# Design review: a minibinder for an ESAT-6-like protein

The target is the ESAT-6-like protein of Mycolicibacterium duvalii.

Target sequence: MSTPAMPPPTGSTALTTDLELMVAIAGKTDARNEELRAMLGSFITAMSSVPASVWGGVAAARFREVVERWNGESVRLHAALARIAETIRDNERILREVAETHSQRIGSVAAAL

Starting binder: MKDKDKEFLEKLLKLLEKVIKAIRKAQKWFIFLFEIFGEDPDHHHDNHPSNFERKFERAEDKASKDHSVLIKVAEKIAKVLKSKQKEYVEDEEK

This is the structural model for those sequences.
Amino acid sequence: MSTPAMPPPTGSTALTTDLELMVAIAGKTDARNEELRAMLGSFITAMSSVPASVWGGVAAARFREVVERWNGESVRLHAALARIAETIRDNERILREVAETHSQRIGSVAAAL
Amino acid sequence: MKDKDKEFLEKLLKLLEKVIKAIRKAQKWFIFLFEIFGEDPDHHHDNHPSNFERKFERAEDKASKDHSVLIKVAEKIAKVLKSKQKEYVEDEEK
């Protein structure tokens, strides 16, 4: 039988390490969301800049359809990613508060005896 | 954080990378196509515009498919994370 070694956290508890990981993941999600939003915005702008004189009517209509689809979809995507990051941050705060509340409740139960 | 919540978020970040790469590819073919058309509106190669339009359409189609999957995955992850929030509140009430 082997016992996996858990390395001790340097300067933090296991709960604090988990909470820091949640904050880091929320930050990475926001950073990727902004990177994606900037790239999509740049691409949509480039597609919208095609002059009608450069493209025939069929090609221009197709590019317009792509622009409209991506515009609508990108709004939905960025909202979903922002919600994920906000929810991760909310969950981190709740987990921290639950740990504090459980300590208070144990003390309150003992006092009520 | 639980291992499966970590796995979901890692999957999201990997899918974001995939979509970013696909969009970059579509953008590169679009810029290339626009530069060629802008220099010679009379088409200076045989089926040159239709070839680059096809390449753009293929790259755009791939990016759109990956983007659609990303939206669905992101929405599923948001629901899972919200459900965990309810569990945390129920634990607090005990």
């Amino acid at each position: 039988m082997s016992t996996p070694a858990m390395p001790p956290p340097t300067g933090s508890t296991a709960l604090t390490t988990d909470l820091e990981l949640m904050v880091a993941i929320a930050g990475k999600t926001d950073a990727r969301n902004e990177e994606l939003r900037a790239m999509l915005g740049s691409f949509i702008t480039a597609m919208s800049s095609v002059p009608a004189s450069v493209w025939g009517g069929v090609a221009a209509a197709r590019f317009r359809e792509v622009v409209e689809r991506w515009n609508g979809e990108s709004v939905r995507l960025h909202a979903a990613l922002a919600r994920i990051a906000e929810t991760i941050r909310d969950n981190e705060r709740i987990l921290r508060e639950v740990a504090e509340t459980h300590s208070q409740r144990i003390g309150s139960v003992a006092a009520a005896l | 954080m639980k291992d499966k919540d970590k796995e979901f978020l890692e999957k999201l970040l990997k899918l974001l990378e995939k979509v970013i790469k696909a969009i970059r590819k579509a953008q590169k073919w679009f810029i290339f196509l626009f530069e060629i058309f802008g220099e010679d509106p009379d088409h200076h190669h045989d089926n040159h515009p239709s070839n680059f339009e096809r390449k753009f359409e293929r790259a755009e189609d791939k990016a759109s498919k990956d983007h659609s999957v990303l939206i669905k995955v992101a929405e599923k992850i948001a629901k899972v994370l919200k459900s965990k929030q309810k569990e945390y509140v129920e634990d607090e009430e005990k």

All structures and binding outcomes here are computed predictions, with no experimental measurement behind them.

## Along the two binder helices

The first design makes the binder mutations I20L, E75R and K84H. I20 rests on target E35, L36 and M39, E75 forms a salt bridge with target R76, and K84 has no regular partner. Together, the mutations lower predicted affinity, so the starting binder remains the baseline. L20 keeps the same neighbors and H84 grazes target N91, but R75 puts a positive charge beside target R76. That repulsion is a plausible cost, though it is not tested alone.

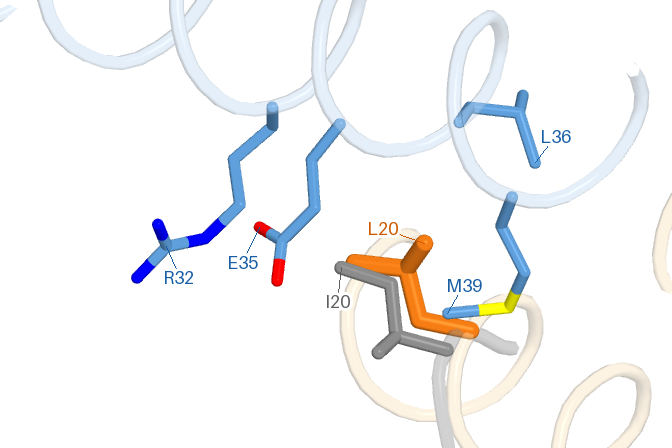
I20L beside target R32, E35, L36 and M39, with the old side chain gray, the new one orange and target residues blue. The close-ups each come from a single predicted structure, whose polar contacts are dashed; the text follows the consensus of the predictions, so the two can differ.

Next come L12Y, L81F and E92N. Binder L12 touches target L81 and I84, binder L81 lies against target I84, T87 and I88, and E92 meets target V98 and T101. This variant is predicted to perform about on par with the baseline and is not kept. Y12 hydrogen-bonds to target T29, F81 retains target T87 and I88, and N92 retains target V98. Positions 12 and 81 seem able to accommodate aromatic rings.

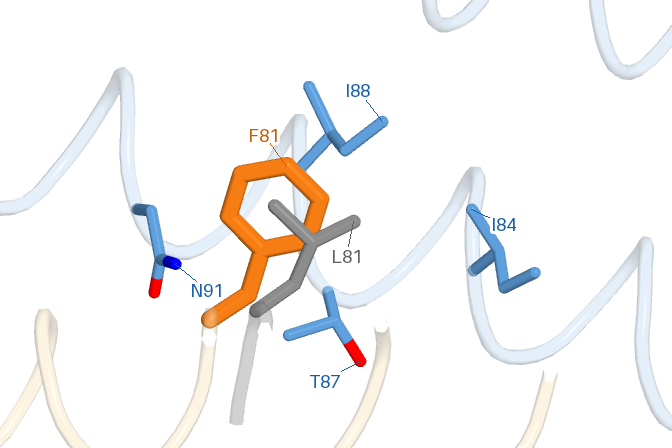
Binder L81F against target I84, T87, I88 and N91.

## Around target F43 and W70

F30Y is paired with A74Q. F30 sits among target F43, A46, M47, V50 and F63, while A74 only brushes target A80, L81 and I84. Predicted binding trails the baseline by a wide margin. No reliable complex emerges, so the new contacts are unknown. Both mutations bring polar groups into nonpolar surroundings, where they may shed water without finding hydrogen-bond partners.

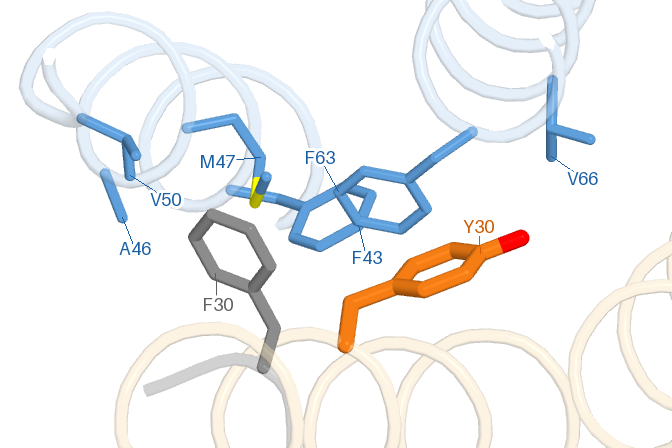
F30Y among target F43, A46, M47, V50 and F63.

Another design combines E60K, D91F and E92A. E60 touches target V66, pairs with target R69 and hydrogen-bonds to target W70. D91 has no lasting contact, and E92 meets target V98 and T101. With these mutations, the binder is predicted to outperform the baseline, and it becomes the new one. K60 lies against target F63, while F91 and A92 lightly touch target V98. Elsewhere, binder K6 gains a salt bridge to target D18. Removing acids near a nonpolar surface may help, but the contacts do not explain why E60's polar bonds are dispensable.

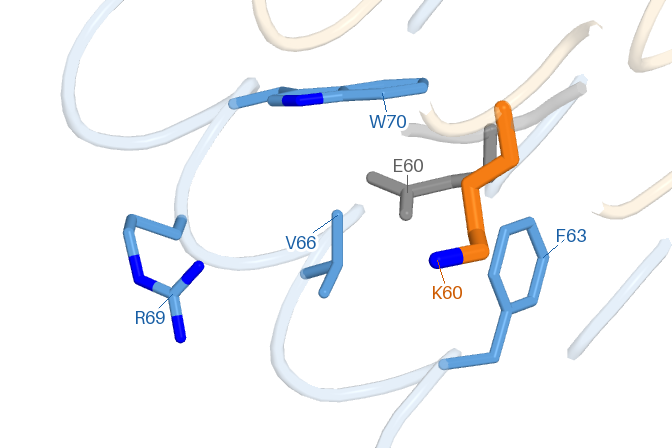
E60K near target F63, V66, R69 and W70.

On this baseline come F30M, L81N and V89W. F30 contacts target F43, A46, M47, V50 and W55, binder L81 covers target I84, T87 and I88, and V89 grazes target I94. Predicted affinity falls sharply, and the binder has no dependable placement. Losing both a ring and a leucine from separate hydrophobic patches could explain this, although the bulky tryptophan may contribute.

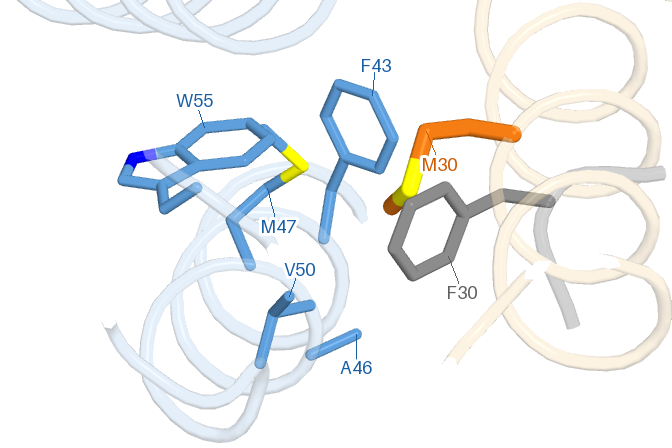
F30M among target F43, A46, M47, V50 and W55.

I20G, F56Y and E75D alter both helices. I20 touches target R32, E35, L36 and M39, F56 leans on target F43 and F63, and E75 pairs with target R76. The combination greatly lowers predicted affinity and leaves the binding geometry uncertain. Glycine removes a packing side chain and tends to destabilize helices, tyrosine adds a hydroxyl to a nonpolar cluster, and aspartate shortens the acid's reach. Any of these could matter.

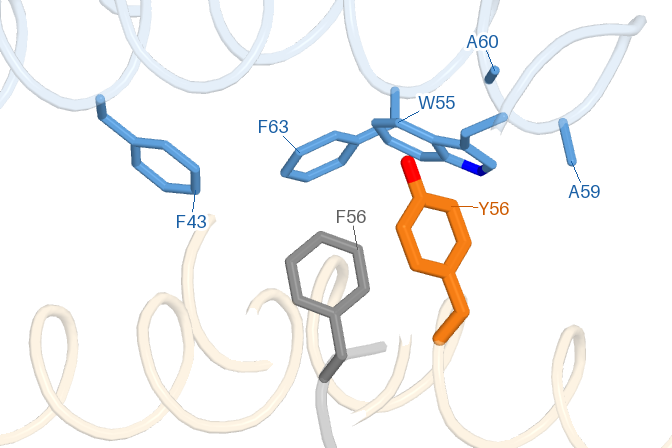
F56Y, overlaid on the baseline pose, near target F43, W55 and F63.

## The first binder helix and its neighbors

L16F, E17K and R24W all lie on the first helix. L16 contacts target R32 and L81, while E17 and R24 form salt bridges with target R32 and E35, respectively. The variant is predicted to perform far worse than the baseline. Both bridges disappear, and K17 faces the like charge of target R32. F16 still touches target L81 and W24 touches target M39, but this packing probably cannot make up for the lost charge pairing.

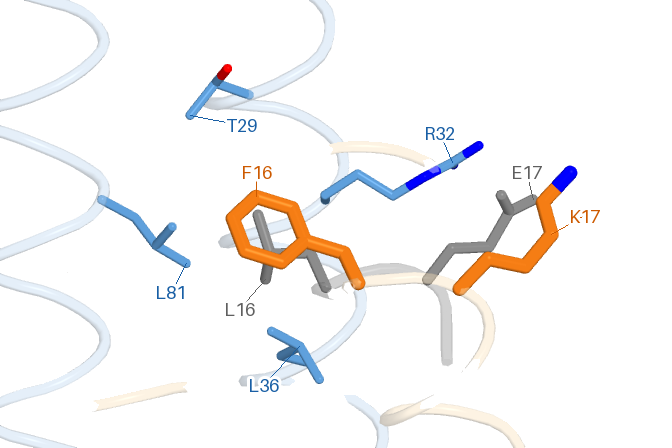
L16F and E17K beside target T29, R32, L36 and L81.

D5R and L9I change a residue with no consistent contact and a leucine that rests on target I25 and I88. Modelled binding falls far behind the baseline, with no trustworthy pose. Isoleucine branches closer to the backbone and may fit poorly, while arginine removes a negative charge that may stabilize the start of the helix.

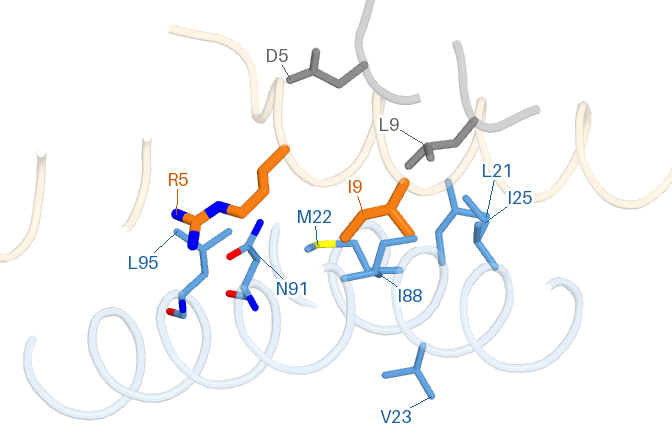
L9I and D5R, overlaid on the baseline pose, near target L21, M22, I25 and I88.

The next mutations are K6R, I31K and S64Q. K6 pairs with target D18 and touches target L21, I31 has no regular partner, and S64 hydrogen-bonds to target W70. With them in place, the binder outperforms the baseline in the predictions, and all three are carried forward. R6 still touches target L21 and Q64 lies against target W70, but neither retains its polar bond, and K31 stays uninvolved. These contacts offer no clear reason for the gain.

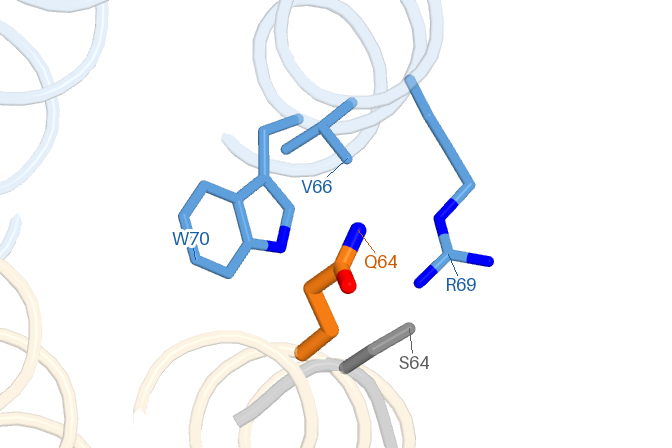
S64Q beside target V66, R69 and W70.

## The central packing surface

R24K, F30M and I71R are tried together. R24 pairs with target E35, F30 contacts target F43, A46, M47 and V50, and I71 lies along target E73, R76 and L77. Computed affinity drops steeply. K24 scarcely reaches target E35, and M30 keeps target F43 but otherwise turns to target V66 and W70. R71 bridges to target E73 while approaching the positive target R76. The lost ring is a likely cost, consistent with the earlier F30 replacements, and the lost bridge at position 24 may add to it.

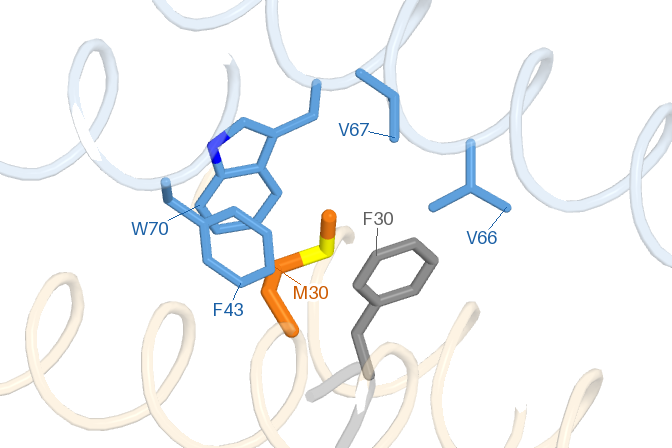
F30M near target F43, V66 and W70, with the old binder overlaid on the new pose.

E57D shortens an acid paired with target R62, and A74V enlarges a residue that brushes target L77, A80, L81 and I84. The pair lowers predicted affinity. D57 keeps its bridge, and V74 contacts target L77, A80 and L81 more fully, but binder L12 and L16 both lose target L81. The added bulk may displace neighboring side chains.

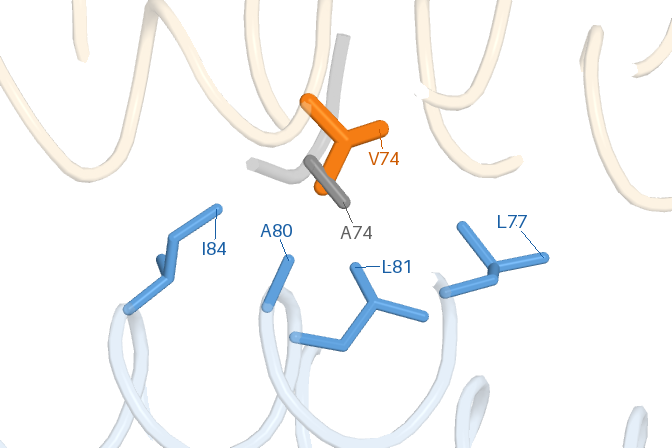
A74V against target L77, A80, L81 and I84.

G38V, H67Y and Y88F follow. G38 is a loop residue without a stable contact, H67 touches target L40, E73 and L77, and Y88 meets target N91 and L95. The variant is expected to perform much worse than the baseline. Y67 hydrogen-bonds to the backbone of target S74, F88 trades target L95 for I94, and binder F34 loses target V54 and W55. V38 gains no partner. It may restrict the loop, or the larger Y67 may disturb the fit.

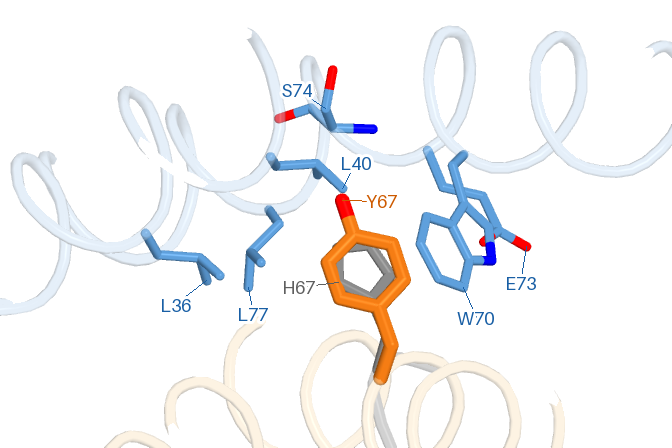
H67Y among target L40, W70, E73, S74 and L77.

In the design with A26E, E53S and A78V, the original alanines touch target F43 and I84, respectively, and E53 has no regular contact. Predicted binding lags far behind the baseline. The binder adopts a different pose, with E26 against target R32 and neither S53 nor V78 engaged. The original arrangement may not tolerate charge or extra bulk where the alanines sit.

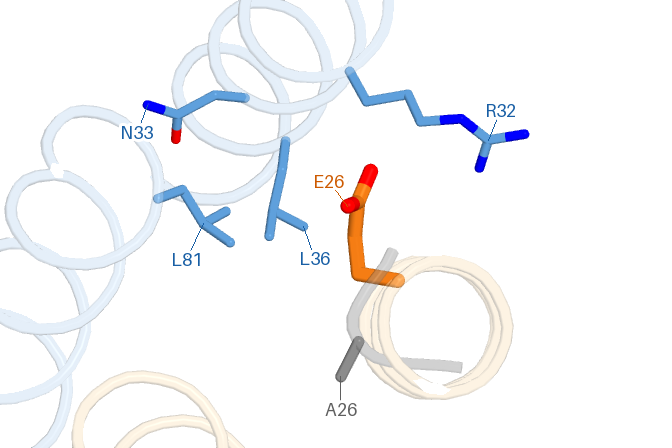
A26E near target R32, N33 and L36, with the old binder overlaid on the new pose.

Q27M, F34Y and L70R replace three packing residues. Q27 touches target F43, F34 covers target V50, V54 and W55, and L70 meets target L77. With these changes, the binder is predicted to underperform the baseline. The pose shifts: M27 adds target M39, L40 and W70, Y34 leaves target V54 and W55 and hydrogen-bonds to the backbone of target A46, and R70 disengages. The new contacts apparently do not repay the hydrophobic packing given up.

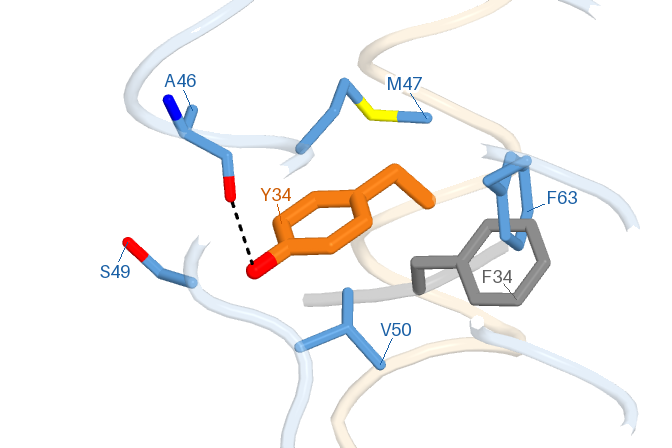
F34Y near target A46, M47, V50 and F63, with the old binder overlaid on the new pose.

## The second binder helix and the interface edges

I71R returns, now with Y88I. I71 lies along target E73, R76 and L77, and Y88 touches target N91 and L95. Predicted affinity rises, and this design becomes the baseline. R71 forms a salt bridge with target E73 and still rests on target R76 and L77, despite the nearby like charge. Binder I88 keeps the tyrosine's partners and adds target I94. Either mutation could supply the gain, and R71's earlier poor showing probably reflects the mutations that accompanied it.

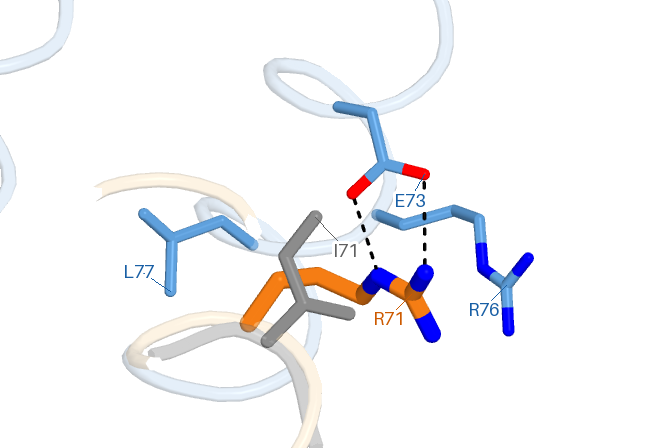
I71R beside target E73, R76 and L77.

D5R and E53N replace two acids, neither in regular contact with the target. They greatly reduce predicted affinity. The new residues also find no partner, yet the pose shifts, R24 loses target M39 and H67 loses target L36. Direct contacts do not explain so large a drop, which may involve overall charge or helix stability.

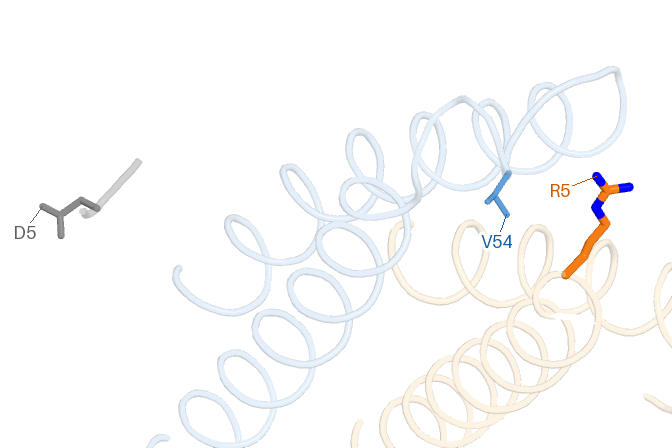
D5R with target V54, the old binder overlaid on the new pose.

D5R and L9I are also combined with L81Q. D5 has no steady partner, L9 touches target I25 and I88, and binder L81 covers target I84, T87 and I88. The variant is predicted to perform far worse than the baseline and cannot be placed reliably. Glutamine probably suits this hydrophobic patch poorly, but D5R and L9I also fare badly without it.

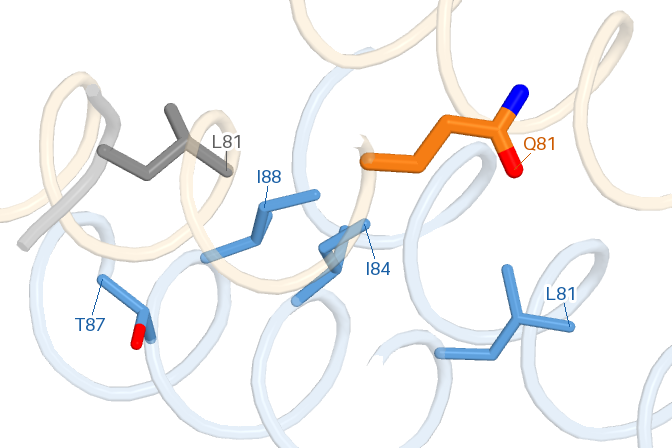
Binder L81Q, overlaid on the baseline pose, near target I84, T87 and I88.

## The whole interface

The best design carries K6R, I31K, E60K, S64Q, I71R, Y88I, D91F and E92A. It is predicted to bind far better than the starting binder, with a confidently modelled interface.

Final binder: MKDKDREFLEKLLKLLEKVIKAIRKAQKWFKFLFEIFGEDPDHHHDNHPSNFERKFERAKDKAQKDHSVLRKVAEKIAKVLKSKQKEIVEFAEK

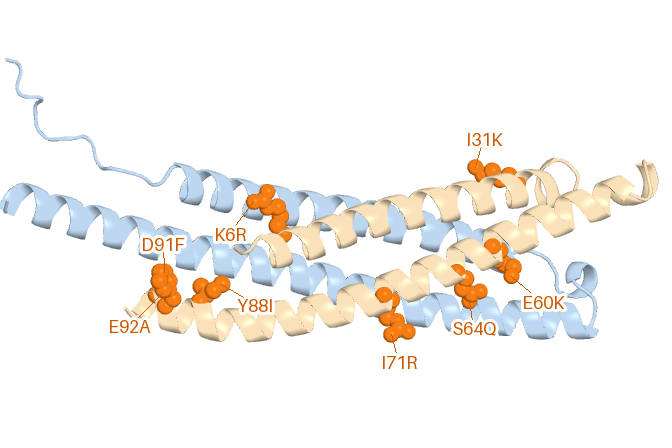
The final complex, with the target pale blue, the binder pale orange and side chains that differ from the start shown as orange spheres.

The predictions favor a long hydrophobic face bordered by matched charges, although the grouped mutations make each position's role an inference. At one end, binder F30, F34 and F56 cover target F43, M47, V50, V54 and W55. Aliphatic residues at binder positions 9, 16, 20, 70 and 81 extend that face, while H67 and the small alanines at 26, 74 and 78 fill in. Positions 12 and 81 appear to tolerate aromatics.

Along the edges, the predictions favor binder E17 opposite target R32, R24 opposite target E35, and E75 opposite target R76. The improved designs add glutamine at 64 against target W70, arginine at 71 paired with target E73, and isoleucine at 88 against target I94 and L95.

The predictions disfavor designs that replace F30, add hydroxyls to the phenylalanine cluster, put polar residues at binder 70 or 81, enlarge those small alanines, or reverse the charge at 17 or 75. Every design that changes binder D5 or E53 also fares much worse, so a residue without target contacts should not be assumed free to change.